# Side chains at the interface of a minibinder and RssB

The target is the swarming motility regulation protein RssB from Komagataeibacter, possibly a single domain of it.

Target sequence: MTQISALIVEDEATIAELVATMLEANGIHATISPDVADAMQRIGDTRYTLALVDLTLPDGDPDALIATARAQGCHVIVMSGDPDRLAGYAPLPLLEKPFRMKALLEQVRQVAPAA

Starting minibinder sequence: PSPEERRKRAEIAELIAETISLMFVLLRRDPDGPRTQRLHRMVMSLFRNPPPDLDEFIRRLKALKQEIEDALEALDQ

Modelled complex:
Amino acid sequence: MTQISALIVEDEATIAELVATMLEANGIHATISPDVADAMQRIGDTRYTLALVDLTLPDGDPDALIATARAQGCHVIVMSGDPDRLAGYAPLPLLEKPFRMKALLEQVRQVAPAA
Amino acid sequence: PSPEERRKRAEIAELIAETISLMFVLLRRDPDGPRTQRLHRMVMSLFRNPPPDLDEFIRRLKALKQEIEDALEALDQ
Repeated sequence: MTQISALIVEDEATIAELVATMLEANGIHATISPDVADAMQRIGDTRYTLALVDLTLPDGDPDALIATARAQGCHVIVMSGDPDRLAGYAPLPLLEKPFRMKALLEQVRQVAPAA
Repeated sequence: PSPEERRKRAEIAELIAETISLMFVLLRRDPDGPRTQRLHRMVMSLFRNPPPDLDEFIRRLKALKQEIEDALEALDQ
């Protein structure tokens, strides 16, 4: 059985847990990384179907992480509470925080329609 | 699964999505509030340990969603 796997890169644990719970309730296995360094190690070890990457992380810009994940065929969705910063990542899928879980699932369906 | 069971499971999925969305908003507006932190724990507990009776799950989701809505309304004055 093929299960979609997601990496959530988010340093606010309560938000990361909510997003992971929603994805898992919809058959998507979710792993949480609290920072860029942890996420880089994980994508070095494991291939993910998609990554939800917050732009504000404690150890700096996620640009290298985003580039590496995309090179591996991972579908990257970018999230931020700062709409000006978020706009700079077009044409990647973008989610302005706080977003509704319907908006998240809609983005996921577009990149992984079998989910 | 029966049509009735499908309908209840569809309602549960919608309530889960709505509850998480509202909890996200509350966490962003009042992250350190004791009510916010308690409600977050209640959300995680319910999702981790759902009741097997679908009608009870629906009732508890509706009650929890209402509590989160009340907390958000209180912030708005």

All structures and effects on binding described here are computed predictions, not laboratory measurements.

## The helix faces opposite the target's Leu18 and Thr21

The first mutant carries I20G, in the binder's first helix, where Ile20 rests against the target's Leu18, Thr21, Met22 and Met101. The mutation is predicted to strengthen binding greatly and is kept. Gly20 only grazes the target, but the binder's Ile16, Phe24 and Arg28 gain contacts with the target's Met22, Leu18 and Lys97, respectively. Removing the side chain probably lets the helix settle closer.

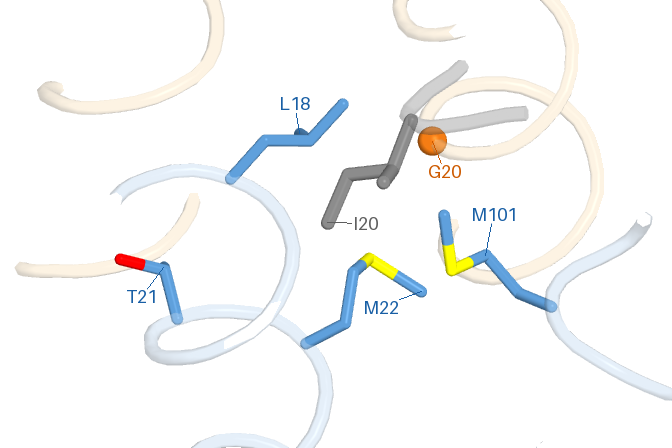
I20G, with the old side chain in gray, the new residue in orange and the target's Leu18, Thr21, Met22 and Met101 in blue. Throughout, dashed lines are the polar contacts of just the one model drawn; the text follows the consensus of the predictions, so the two can differ.

G20M puts a long, flexible side chain in place of that lightly touching glycine. This mutant ranks far lower than the best design so far. Met20 reaches the target's Leu18, Thr21 and Met22, but the binder's Ile16 and Phe47 lose Met22, and its Phe24 loses the target's Met101. Bulk here seems to prop the surfaces apart.

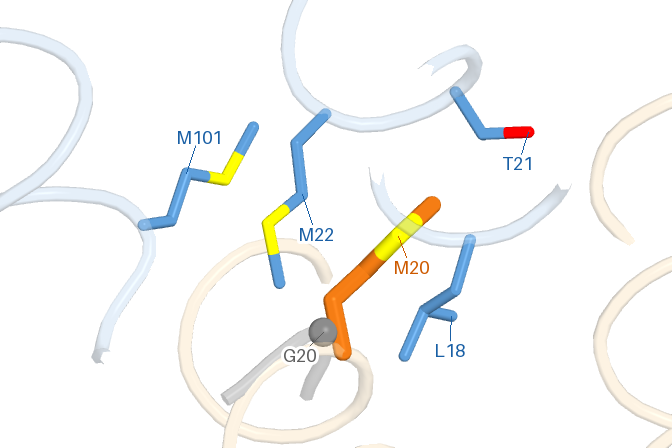
G20M beside the target's Leu18, Thr21, Met22 and Met101.

In the binder's second helix, M44N replaces a methionine lying against the target's Glu17, Leu18 and Thr21. The change is predicted to be damaging, so Met44 stays. Asn44 forms hydrogen bonds with Glu17 and Thr21 but misses Leu18. Polar bonds must compete with water and may not repay the lost hydrophobic contact.

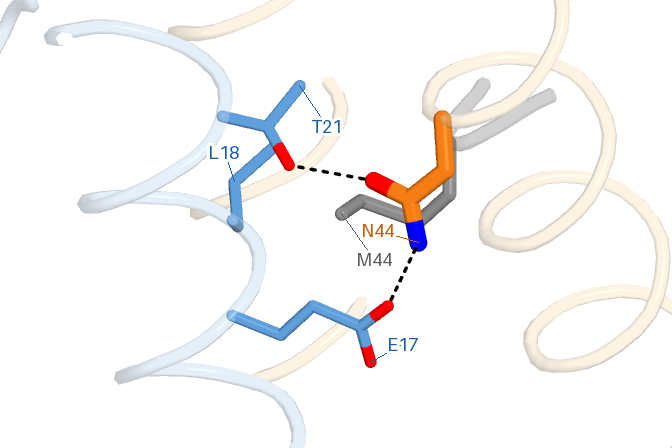
M44N with the target's Glu17, Leu18 and Thr21.

## The patch around the target's Ile15 and Pro98

L27F alters a leucine in the binder's first helix that touches the target's Thr14 and Leu18. The mutant is expected to be a much weaker binder. Phe27 meets the target's Thr14 and Ile15, while the binder's His40 loses its hydrogen bond to the Thr14 backbone. The ring may be too large to fit without disturbing its neighbors.

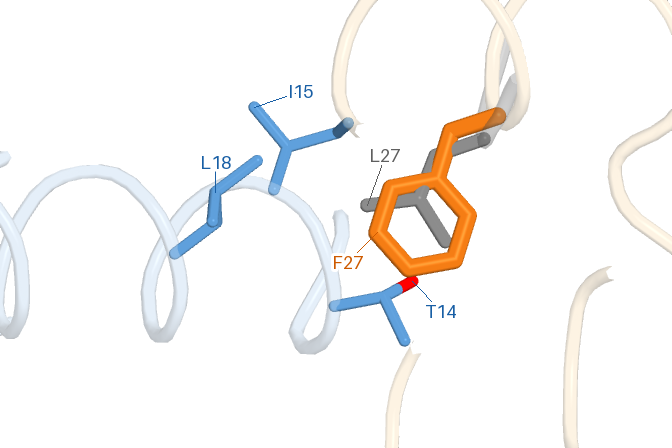
L27F near the target's Thr14, Ile15 and Leu18.

F24S removes a ring from the binder's first helix that spans the target's Ile15, Leu18, Lys97, Pro98, Phe99 and Met101. By the model, this mutant is far less likely to bind. No reliable arrangement of the complex emerges, so its contacts cannot be read. Serine is presumably too small and polar to cover this largely hydrophobic patch.

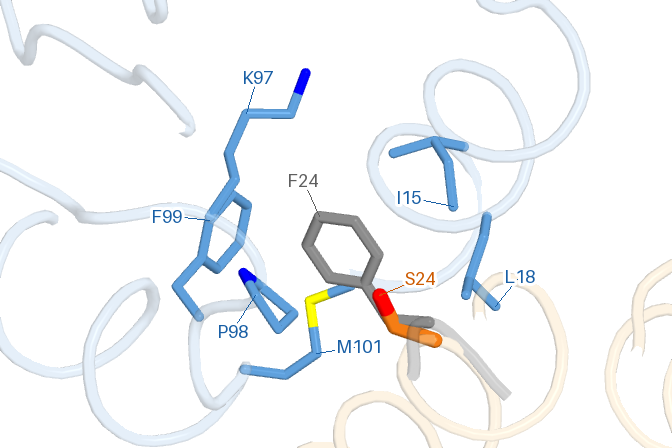
F24S, shown with the target's Ile15, Leu18, Lys97, Pro98, Phe99 and Met101.

F24Y adds a hydroxyl to the same ring, in the middle of that patch. It is predicted to weaken binding. Tyr24 retains the old contacts except the target's Leu18. A likely cost is placing a polar group in nonpolar surroundings without a hydrogen bond to the target.

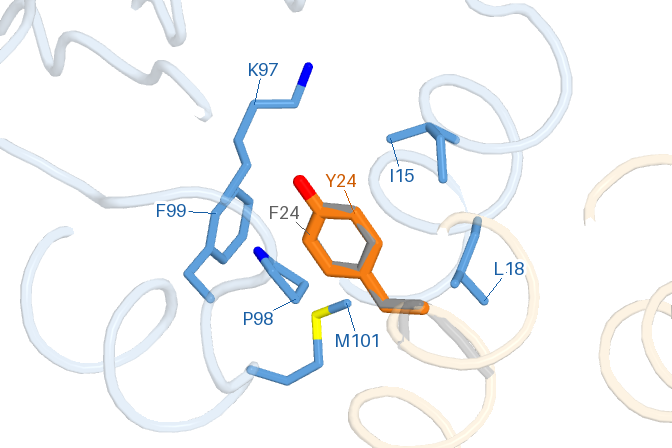
F24Y among the target's Ile15, Leu18, Lys97, Pro98, Phe99 and Met101.

L27Y returns to the binder leucine that lies on the target's Thr14 and Leu18. The mutant ranks far below the best design so far. Tyr27 forms a hydrogen bond with the target's Glu12 and touches its Thr14 and Ile15. As with phenylalanine, the ring probably fits poorly, and the added bond does not appear to compensate.

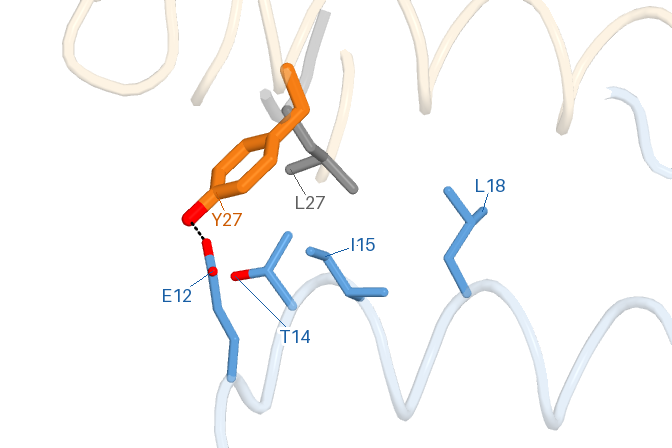
L27Y with the target's Glu12, Thr14, Ile15 and Leu18.

The next mutant combines E14D and R28M in the binder's first helix. Glu14 forms a salt bridge with the target's Lys102, while Arg28 leans on the target's Pro98 and positively charged Lys97. The pair is predicted to be advantageous, and both mutations are carried forward. Asp14 preserves the salt bridge, and Met28 keeps both contacts without the like charge. Relief of repulsion is a plausible reason, although neither mutation is tested alone.

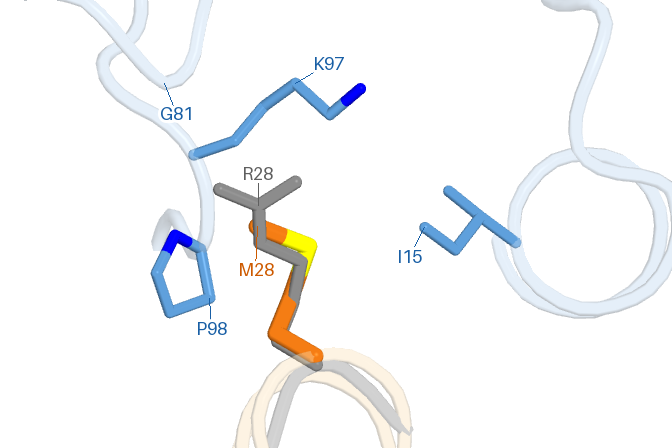
R28M with the target's Ile15, Gly81, Lys97 and Pro98.

F24Q puts an amide in place of the binder ring that bridges the target's Ile15 and Leu18 and its stretch from Lys97 to Met101. A weaker binder is expected. Gln24 forms a hydrogen bond with the backbone of the target's Phe99 but gives up Ile15, Leu18 and Lys97. Hydrophobic coverage again seems worth more than a polar bond.

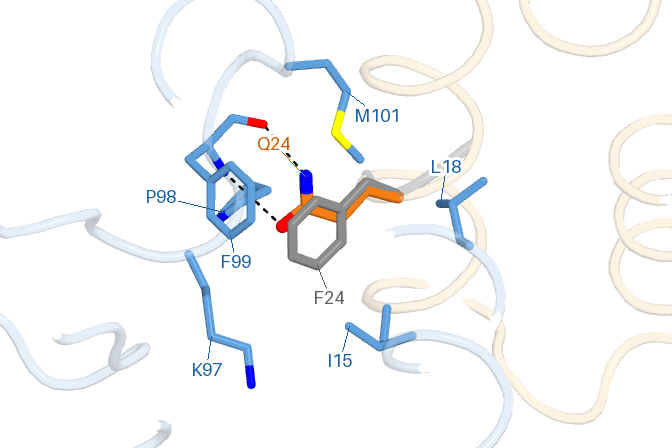
F24Q beside the target's Ile15, Leu18, Lys97, Pro98, Phe99 and Met101.

F24L offers that same patch a branched aliphatic side chain instead of the ring. The mutation is predicted to be tolerated, with no clear gain, so Phe24 remains. Leu24 still touches the target's Ile15, Pro98, Phe99 and Met101, suggesting that nonpolar bulk matters more here than aromaticity.

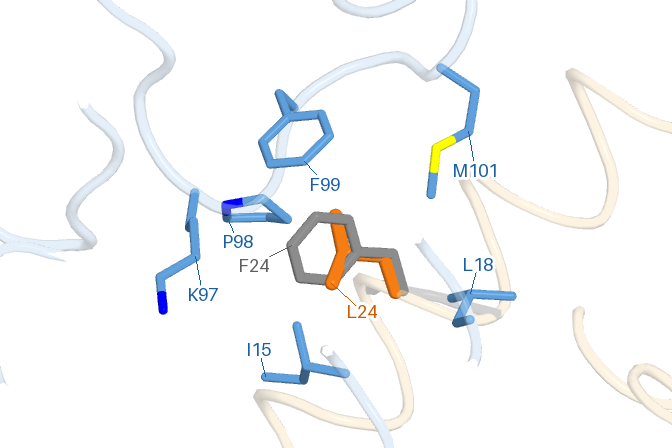
F24L with the target's Ile15, Leu18, Lys97, Pro98, Phe99 and Met101.

M28V shortens the binder side chain resting on the target's Lys97 and Pro98. The mutant ranks about level with the best design so far, which keeps Met28. Val28 reaches only Pro98, so touching Lys97 appears dispensable for an uncharged residue here.

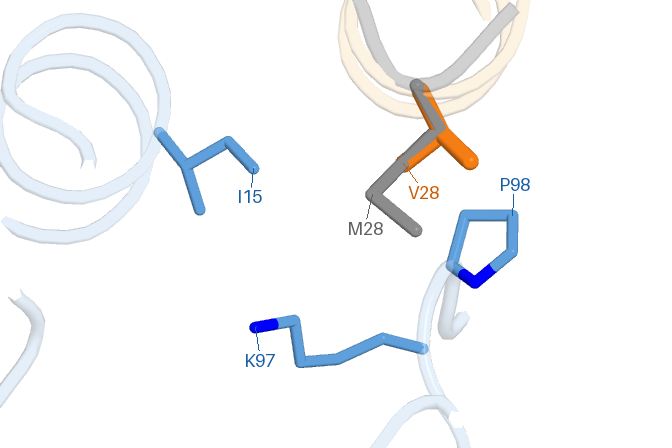
M28V near the target's Ile15, Lys97 and Pro98.

L27K introduces a positive charge where the binder's leucine meets the target's Thr14 and Leu18. It is predicted to be severely damaging. Lys27 forms a hydrogen bond with Thr14 and touches the target's Ile15, but the binder's His40 and Arg48 lose their hydrogen bonds to the target's Thr14 and Thr21. Together with the aromatic mutants, this suggests that the site suits a compact, nonpolar side chain.

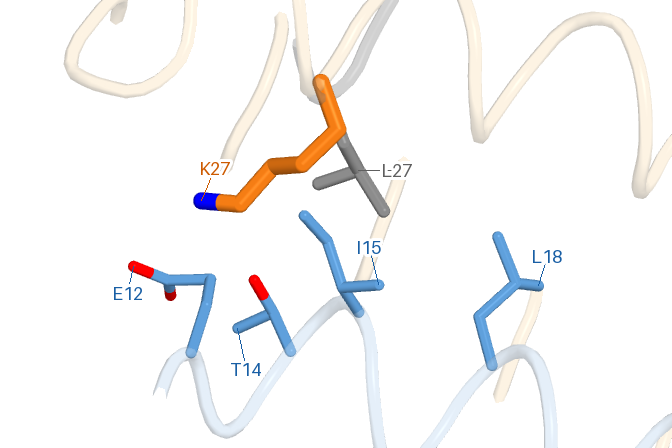
L27K beside the target's Glu12, Thr14, Ile15 and Leu18.

## The surface around the target's Met22 and Met101

G20R places a long, charged side chain where the binder's glycine skims the target's Leu18, Met22 and Met101. The model makes this mutant much less likely to bind. The binder adopts a different pose, with Arg20 against the target's Pro98 and like-charged Lys97. The original arrangement probably has no room for arginine.

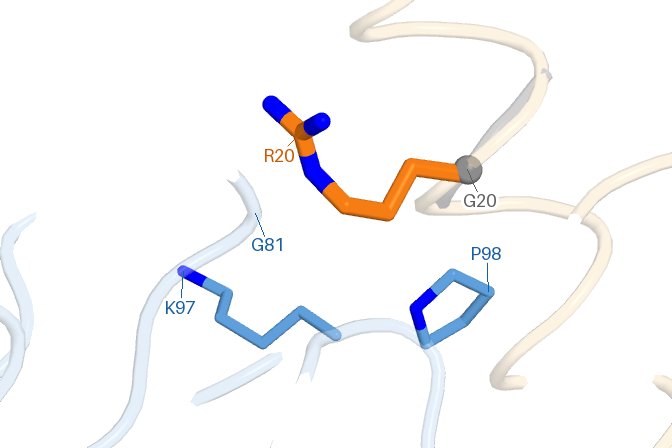
G20R, with the old binder laid onto the new pose, near the target's Gly81, Lys97 and Pro98.

I16M changes a residue in the binder's first helix that presses on the target's Met22. It is predicted to strengthen binding and joins the best design so far. Met16 only brushes the target's Met22 and Ala25, so the contacts do not explain the gain.

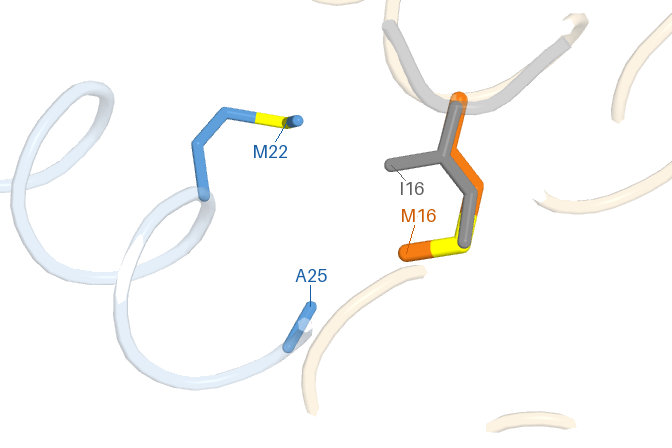
I16M with the target's Met22 and Ala25.

S21A removes a hydroxyl in the binder's first helix that forms a hydrogen bond with the backbone of the target's Met101. The mutant ranks lower, and Ser21 stays. Ala21 makes only glancing contact with the target's Arg100. The binder's Asp14 and Ala17 also lose the target's Lys102, and its Phe24 loses Met101, so the serine may hold this stretch of helix in register.

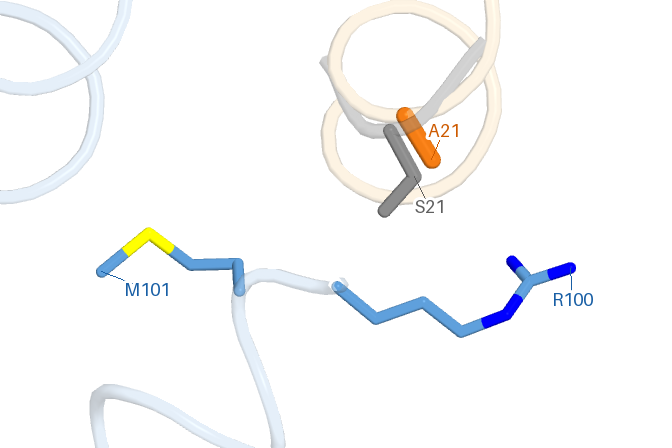
S21A beside the target's Arg100 and Met101.

A17F enlarges an alanine in the binder's first helix that touches the target's Lys102. Predicted binding is about unchanged, and Ala17 is retained. Phe17 reaches the target's Met22, Asn26, Met101, Lys102 and Leu105. The contacts leave unexplained why this wider reach brings no benefit.

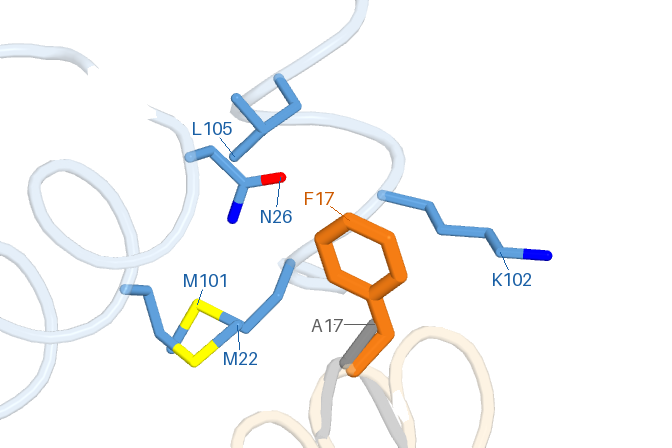
A17F among the target's Met22, Asn26, Met101, Lys102 and Leu105.

## The interface as a whole

The best design overall carries E14D, I16M, I20G and R28M. It ranks far higher than the start, and its interface is modelled with confidence.

Final sequence: PSPEERRKRAEIADLMAETGSLMFVLLMRDPDGPRTQRLHRMVMSLFRNPPPDLDEFIRRLKALKQEIEDALEALDQ

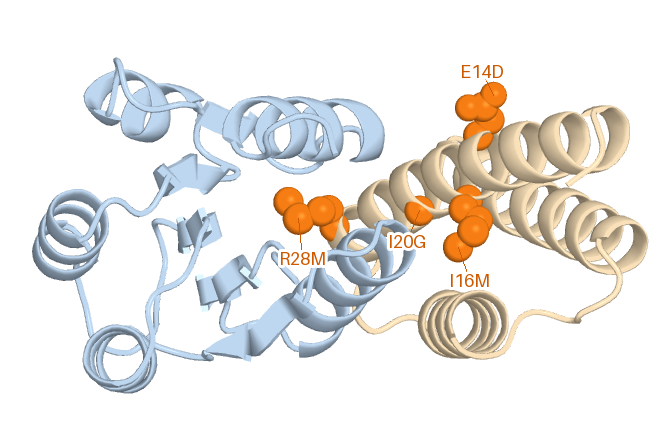
The final complex, with the target in pale blue, the binder in pale orange and the side chains that differ from the start as orange spheres.

The predictions favor a binder whose first helix lies close against RssB, with glycine at position 20 rather than isoleucine, methionine or arginine. Binder position 24 does best with a sizeable hydrophobic side chain, phenylalanine or leucine, over the target's Ile15, Pro98, Phe99 and Met101. At binder position 27, leucine is strongly preferred to an aromatic ring or lysine, and on the second helix Met44 is preferred to asparagine.

Around this core, the predictions favor the binder's Ser21 for its hydrogen bond to the target's backbone, and methionine over isoleucine at position 16. They also favor the binder's Asp14, opposite the target's Lys102, in combination with an uncharged residue 28 beside the target's Lys97. By the model, the things to avoid are bulk at binder position 20 and polar replacements at 24, 27 and 44, even when these add hydrogen bonds.